The starting design is a 90-residue minibinder whose two helices lie against GH16566, a protein from Drosophila grimshawi.

Target: MLVEGKMKVVVESFETRSDHEFVEYFRQVPGNKLLYTFRVVKPAPAFSINIFTRALKNHQLMYNISLDGCQFLKNPLFKKVLGEVYRSMLVNESFTCPMKPKIYFIRSLVVTLKLPSFHPAGQFQYKMRVKMPQSKAPFVMEINAKYKVVILRT

Starting binder: MEEELRELEQMERLLRQLYNIVLFMFNWNKRYYLRYIENGDGDDDDDDDDDDDREYYRRQFREMKKEFYEVASELEELMEEVREMKRRLQ

Predicted complex (target, then binder):
């Protein structure tokens, strides 16, 4: 059991979707709850990432962040802020911009992500969407997860 | 030059958003801990460890507060780096 001192994170659901014109599949690797795979079928010279989280009880929006994917990959200041999260997702290879059409593997963010100790307790929805300008779809990949944060009392 | 400035402005906006998120989380969680620390209330049901409970929450709050200040300080430093880079381009 992962116990980060006084906080326990329980993933209640983790769903992935893709727009098949650009990302043929985005799914859990069979037999491995920690590993996900997706196949990019068209090159992506640009992409953006939107991340939002809300509390389920009162629908309070905690954050809604948009990132330029290529700027993140090339700029060392963004890596100072988000590099640990990024590195925790990587299996064997870094992403590039342009994003190349191939099969990718990532580790589950919710299982591998270490929440700060000041994260509030409760139930939350986490949604991440990747968009590509060449696609008219609202996203080419989406993660939609629900998780619970419990502060442990010993 | 102008593209570089746009990138720095986008980064500055992101850093401000992150700072506000971190502060929002801290203030939300602070209210949770202060219930157990400040009130000194209603622990007749748990007589054996009343002071231990309150000290536990005080210690947890101090540890959480330390992590918050470390993250907030790092974000403030990054924001200053971005502002300096912007000044050099202008």
């Amino acid at each position: 059991m992962l116990v980060e001192g006084k906080m326990k994170v329980v993933v209640e659901s983790f769903e992935t979707r893709s727009d098949h014109e650009f990302v043929e599949y985005f799914r859990q690797v069979p037999g491995n709850k920690l590993l996900y795979t997706f196949r990019v079928v068209k090159p992506a010279p640009a992409f953006s990432i939107n991340i939002f989280t809300r509390a389920l009880k009162n629908h309070q929006l905690m954050y809604n962040i948009s990132l330029d994917g290529c700027q993140f990959l090339k700029n060392p200041l963004f890596k100072k802020v988000l590099g640990e999260v990024y590195r925790s997702m990587l299996v064997n290879e870094s992403f590039t911009c342009p994003m190349k059409p191939k099969i990718y593997f990532i580790r589950s963010l919710v299982v591998t992500l270490k929440l700060p100790s000041f994260h509030p307790a409760g139930q939350f929805q986490y949604k991440m969407r990747v968009k590509m300008p060449q696609s008219k779809a609202p996203f080419v990949m989406e993660i939609n997860a629900k998780y619970k944060v419990v502060i442990l009392r010993t | 030059m102008e593209e570089e400035l746009r990138e720095l402005e986008q980064m500055e906006r992101l850093l401000r958003q992150l700072y506000n998120i971190v502060l929002f989380m801290f203030n939300w969680n602070k209210r949770y801990y202060l219930r157990y620390i400040e009130n000194g209330d209603g622990d007749d049901d748990d007589d054996d460890d009343d002071d231990d409970d309150r000290e536990y929450y005080r210690r947890q709050f101090r540890e959480m507060k330390k992590e918050f200040y470390e993250v907030a300080s790092e974000l403030e430093e990054l924001m200053e780096e971005v502002r300096e880079m912007k000044r050099r381009l202008q």

Helix 1 runs from the target's helical patch at Leu77, Phe78 and Val81, across its strand residues Met62 to Leu67, to its Pro116–Pro120 loop. Helix 2 meets that loop too, and reaches the target's Lys6, Lys80 and Arg153. Every structure and binding effect here is computed rather than measured. Each design is built on the best so far, the parent sequence.

The first design combines I21M and V82I. Binder Ile21 packs against the target's Tyr63 and Ile65, while binder Val82 grazes Leu77. How does predicted binding compare with the parent's? It is comparable, so the parent stays. Met21 keeps Tyr63 but gives up Ile65, which binder Gln17 picks up, perhaps an even trade. Ile82 remains peripheral.

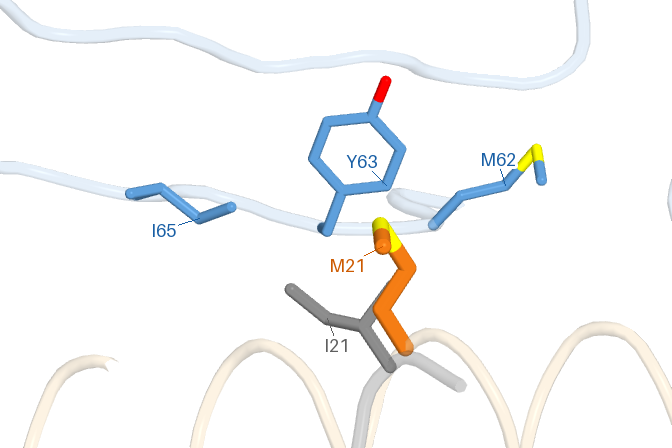
I21M beside target Met62, Tyr63 and Ile65, with the old side chain gray, the new one orange and target residues blue. Dashes in these pictures mark polar contacts in a single prediction; the text counts only contacts that most of the models share.

L14G removes a helix 1 side chain resting on target Leu67 and Phe78, and E63Q alters helix 2's salt bridge partner for target Lys6. Would I regret ordering this pair? Probably: predicted binding is far worse. No reliable pose emerges. Glycine offers no packing and destabilizes helices, making it the likelier culprit, though the lost charge could contribute.

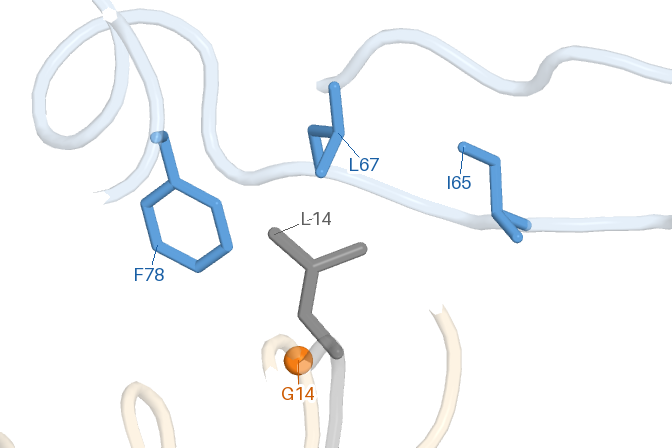
L14G with target Ile65, Leu67 and Phe78.

L14F revisits that leucine, alongside D49Y, at a position with no steady contact, and D53Y, at the salt bridge to target Arg153. Is the combination favorable? The prediction is neutral, and the parent stands. Phe14 extends its reach to target Ile65, Val81 and Leu82, but neither tyrosine engages, and the binder loses its hold on Ile151. Gains and losses may cancel.

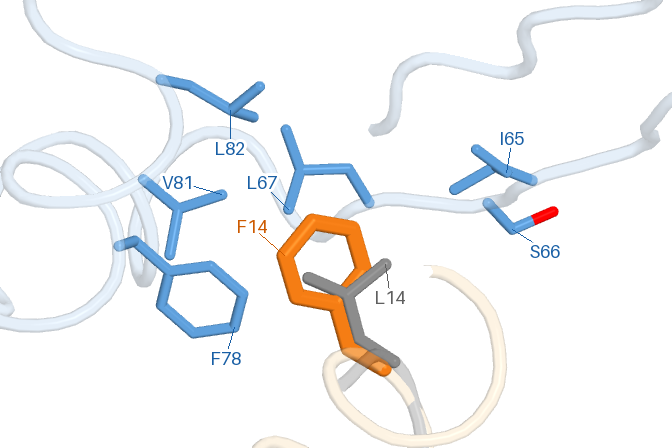
L14F among target Ile65, Leu67, Phe78, Val81 and Leu82.

On helix 2, E63Y replaces the glutamate paired with target Lys6, and F68I replaces a ring lying against target Phe118. What happens to modelled binding? It stays about the same, and neither substitution is kept. Tyr63 of the binder leans on target Glu4, and Ile68 still reaches Phe118. The Lys6 salt bridge appears dispensable here.

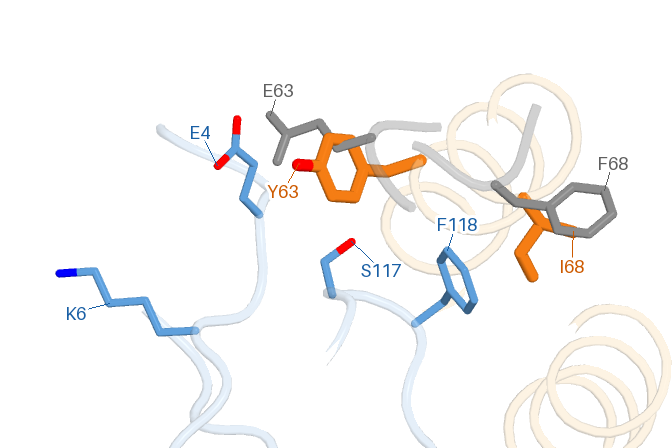
E63Y and F68I with target Glu4, Lys6, Ser117 and Phe118.

M11I and L18E both fall on helix 1, where Met11 covers target Leu77 and Phe78, and Leu18 brushes target Ile65 and Val81. Would this order be a mistake? Probably, since computed binding drops sharply. The model cannot place the binder with confidence. A carboxylate beside that greasy surface is plausibly costly, and branched isoleucine may also fit poorly.

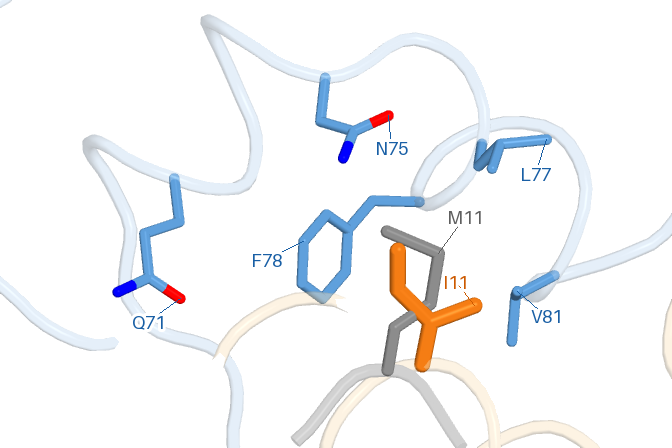
M11I near target Leu77, Phe78 and Val81.

Next come Y32Q, Y56F and L78Y. Binder Tyr32 touches target Ile151, Tyr56 lies on target Arg153 and hydrogen bonds to the Leu152 backbone, and binder Leu78 meets target Lys80. Do these help? Yes, predicted binding improves, and this becomes the parent sequence. Gln32 only skims target Ala121, but Phe56 packs against Gly5, Ile151 and Arg153, and Tyr78 spreads across Leu77, Lys80 and Val81. Broader aromatic packing may explain the gain, though no substitution is isolated.

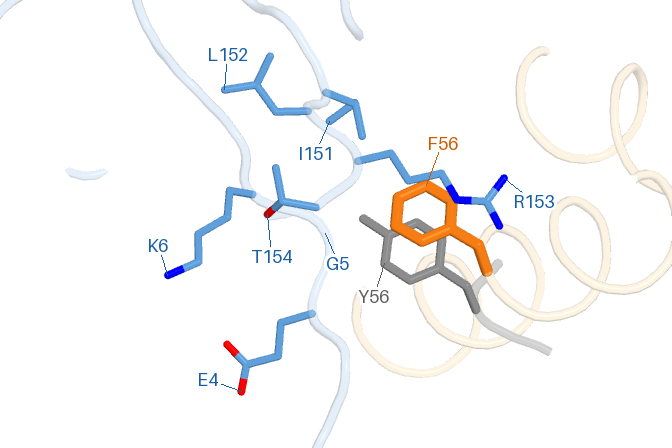
Y56F with target Gly5, Ile151, Leu152 and Arg153.

L14M changes the residue on target Leu67 and Phe78, while N29A shortens a helix 1 side chain touching target Pro120. How does the design compare with its parent? It is predicted to bind far better, and both substitutions carry forward. Met14 keeps the same partners. Ala29 nestles against target Phe118 and Pro120, and binder Gln32 now hydrogen bonds to the Ala121 backbone. Small, helix-friendly alanine may let the loop settle closer, although methionine could share the credit.

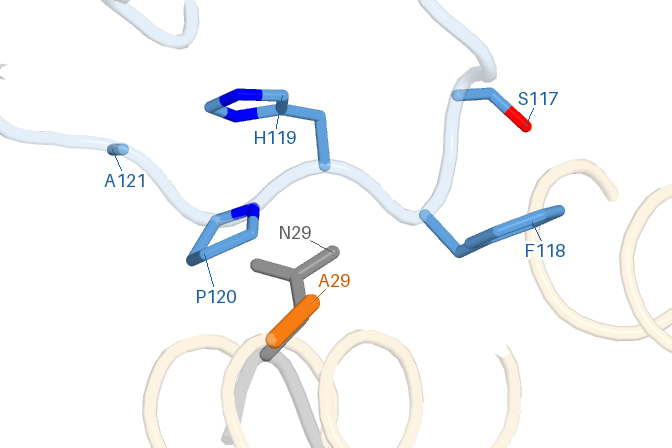
N29A against the target loop from Ser117 to Ala121.

Y33F takes the hydroxyl off a binder ring touching target Ile151, and F68L puts leucine in place of the ring on target Phe118. Would I be sorry to order it? Probably: modelled binding is much worse. Both new residues keep their partners, so the contacts don't explain the drop, especially as isoleucine at 68 was tolerated earlier.

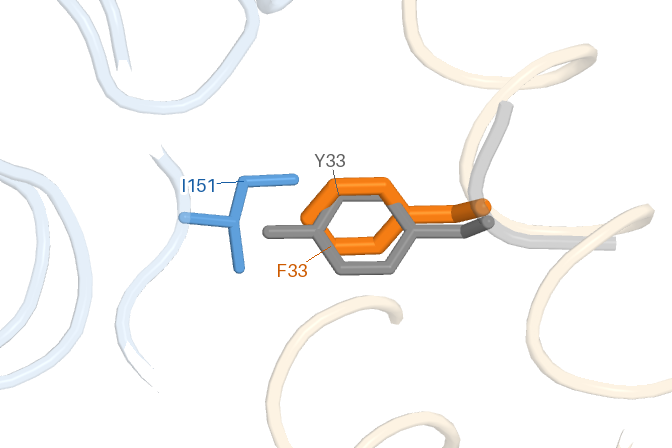
Y33F beside target Ile151.

L18Y enlarges the leucine that grazes target Ile65 and Val81. With it comes M25K, at a binder methionine tucked among target Met62, Phe118, His119 and Pro120. Is this a favorable change? No, the prediction is strongly unfavorable. There is no trustworthy pose to inspect. Lysine would bring charge into a largely nonpolar pocket, and tyrosine may crowd its neighbors.

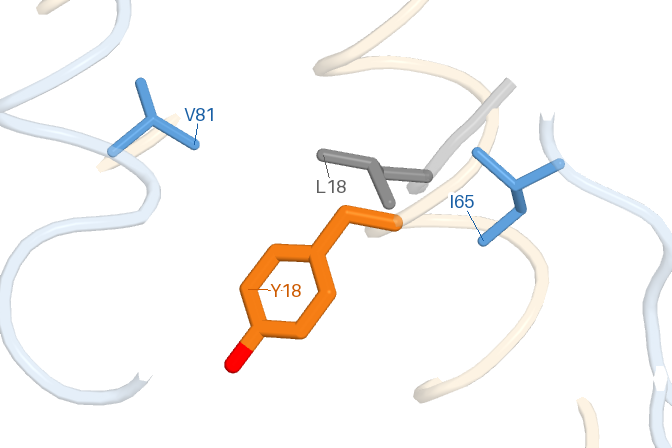
L18Y, overlaid on the parent's pose, with target Ile65 and Val81.

W28N is paired with F68I. Binder Trp28 spans target Ala55, Gln60, Met62, Pro120 and Phe124, and binder Phe68 sits on Phe118. Where does predicted binding land? Far below the parent's. Asn28 reaches only Pro120, while Ile68 keeps Phe118. Since F68I appeared in a neutral design, losing the broad indole ring is the likelier cause.

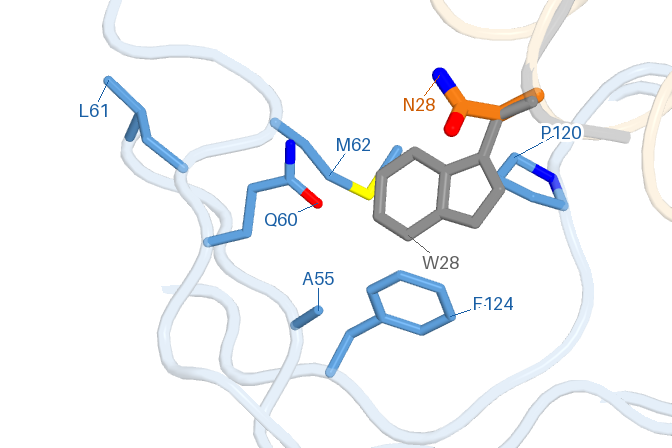
W28N with target Ala55, Gln60, Met62, Pro120 and Phe124.

L18F and A29I add bulk to helix 1, where Leu18 lightly touches target Ile65 and Val81, and Ala29 meets target Phe118 and Pro120. Would I regret this one? Probably, as computed binding falls steeply. Phe18 packs against target Ile65, Val81 and Leu82, and Ile29 keeps its loop contacts, but binder Trp28 loses target Phe124. The larger side chains may wedge the helix out of its best position.

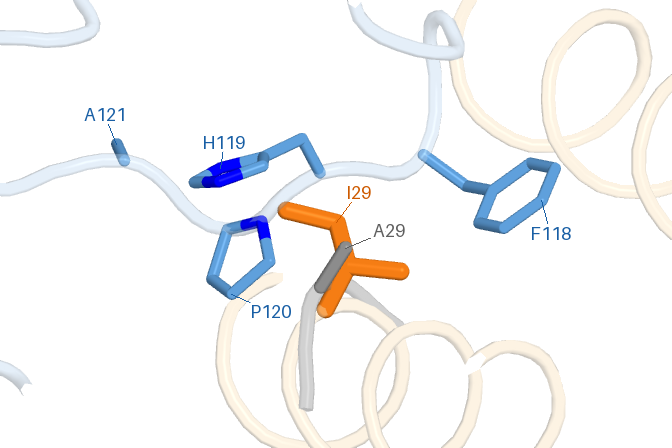
A29I beside target Phe118, His119, Pro120 and Ala121.

Q10F replaces a binder glutamine hydrogen bonded to target Gln71, and M25L swaps the methionine lying between target Met62 and the Phe118 loop. Is the pair beneficial? No, predicted binding is worse. Phe10 trades the hydrogen bond for packing on target Phe78, and Leu25 no longer reaches His119. Either loss could matter, and methionine's longer, flexible chain may suit this pocket better.

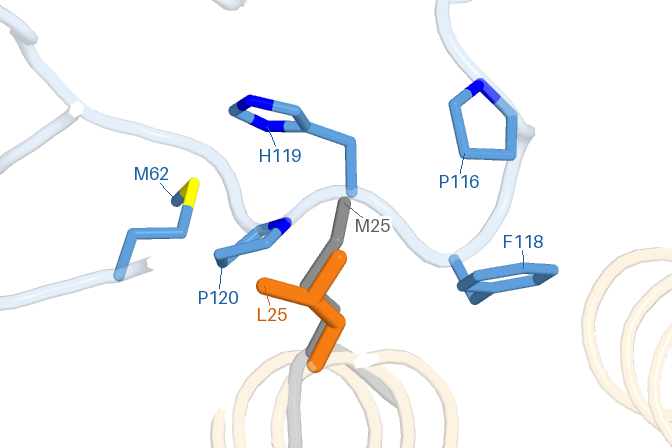
M25L with target Met62, Phe118, His119 and Pro120.

L15W enlarges a helix 1 residue just grazing target Val81, and E81K reverses the helix 2 charge paired with target Lys80. How does modelled binding fare against the parent's? It is far worse, with no dependable pose. Tryptophan may not fit, and the new lysine may repel Lys80, but the effects cannot be separated.

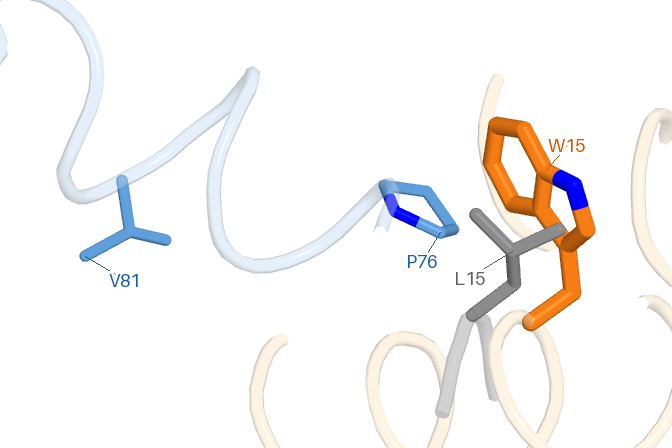
L15W near target Pro76 and Val81.

D53R reverses the binder charge that forms a salt bridge with target Arg153, and F68Y adds a hydroxyl to the ring on target Phe118. Would ordering it bring regret? No, predicted binding improves, making this the parent sequence. Arg53 packs against Arg153, and Tyr68 stays on Phe118. Arginines can stack despite their like charges, but the contacts do not reveal which substitution helps.

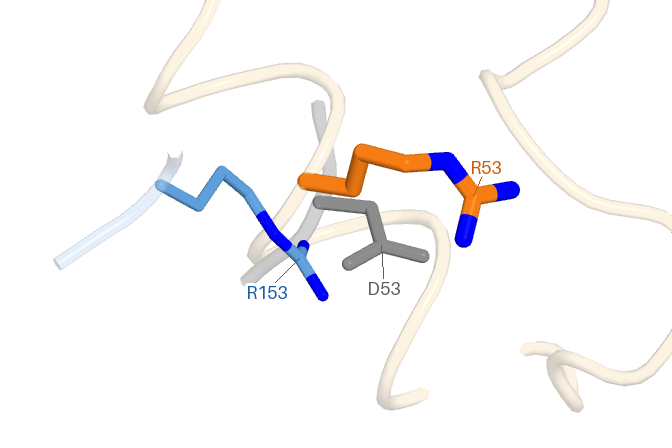
D53R beside target Arg153.

E63I, E67A and E81K replace glutamates on helix 2. Glu63 and Glu81 only brush target Ser117 and Leu77, respectively, whereas Glu67 packs against Pro116 and Phe118 and hydrogen bonds to Ser117's side chain and backbone. Is that favorable? No, computed binding is much worse. Ala67 hardly reaches the loop, Ile63 stays marginal and Lys81 finds no steady partner. The lost hydrogen bonds are a likely cause, though E81K also featured in another poor design.

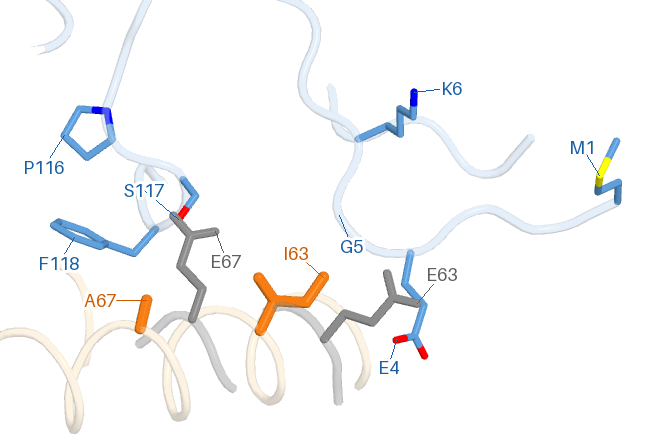
E67A and E63I with target Lys6, Pro116, Ser117 and Phe118.

D41W alters a binder loop residue with no steady target contact, D49Q one that skims target Arg153, and E67F the glutamate bonded to target Ser117. How does this compare in predicted binding? It is far worse than the parent. Trp41 stays unengaged and Gln49 hydrogen bonds to Arg153, but the pose shifts, with Phe67 against target Lys80, Val81 and Phe118. Like alanine, phenylalanine cannot hydrogen bond to Ser117 through its side chain, which may free the helix to move.

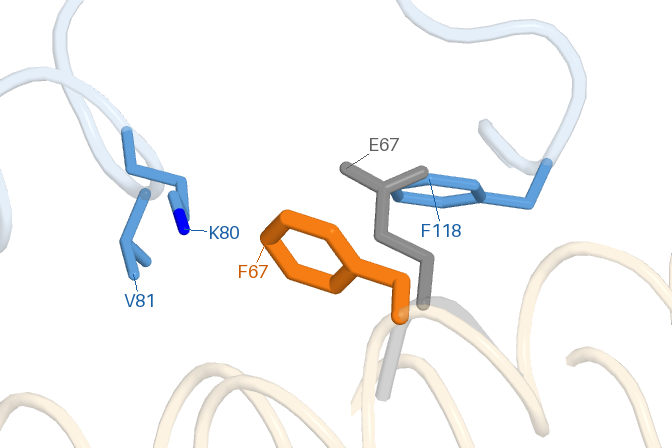
E67F with target Lys80, Val81 and Phe118, the parent overlaid on the new pose.

The best design carries L14M, N29A, Y32Q, D53R, Y56F, F68Y and L78Y. It is predicted to bind far better than the start, with a confidently modelled interface.

Final binder: MEEELRELEQMERMLRQLYNIVLFMFNWAKRQYLRYIENGDGDDDDDDDDDDRREFYRRQFREMKKEYYEVASELEEYMEEVREMKRRLQ

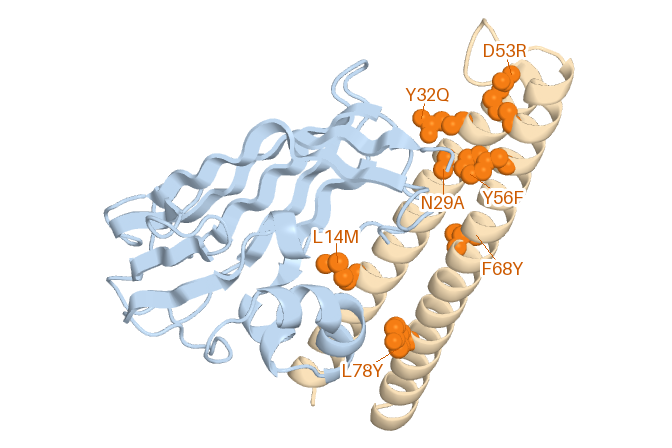
The final complex, with the target pale blue, the binder pale orange and side chains that differ from the start as orange spheres.

The predictions favor a binder that surrounds the target's Phe118 loop. On helix 1, that means methionine at 25, tryptophan at 28, small alanine at 29 and glutamine at 32 to bond with the target's backbone. On helix 2, it means glutamate at 67 for target Ser117, with Met64, Tyr68 and Val71 against Phe118.

Elsewhere, they favor methionines at binder positions 11 and 14 over target Phe78, tyrosine at 78 across the target's helical patch, and Phe56 with Arg53 beside target Arg153. They argue against charge or aromatic bulk at 18, lysine at 25 or 81, glycine at 14, a small residue at 28 and a nonpolar one at 67. Because these substitutions were tried in groups, each preference remains an inference.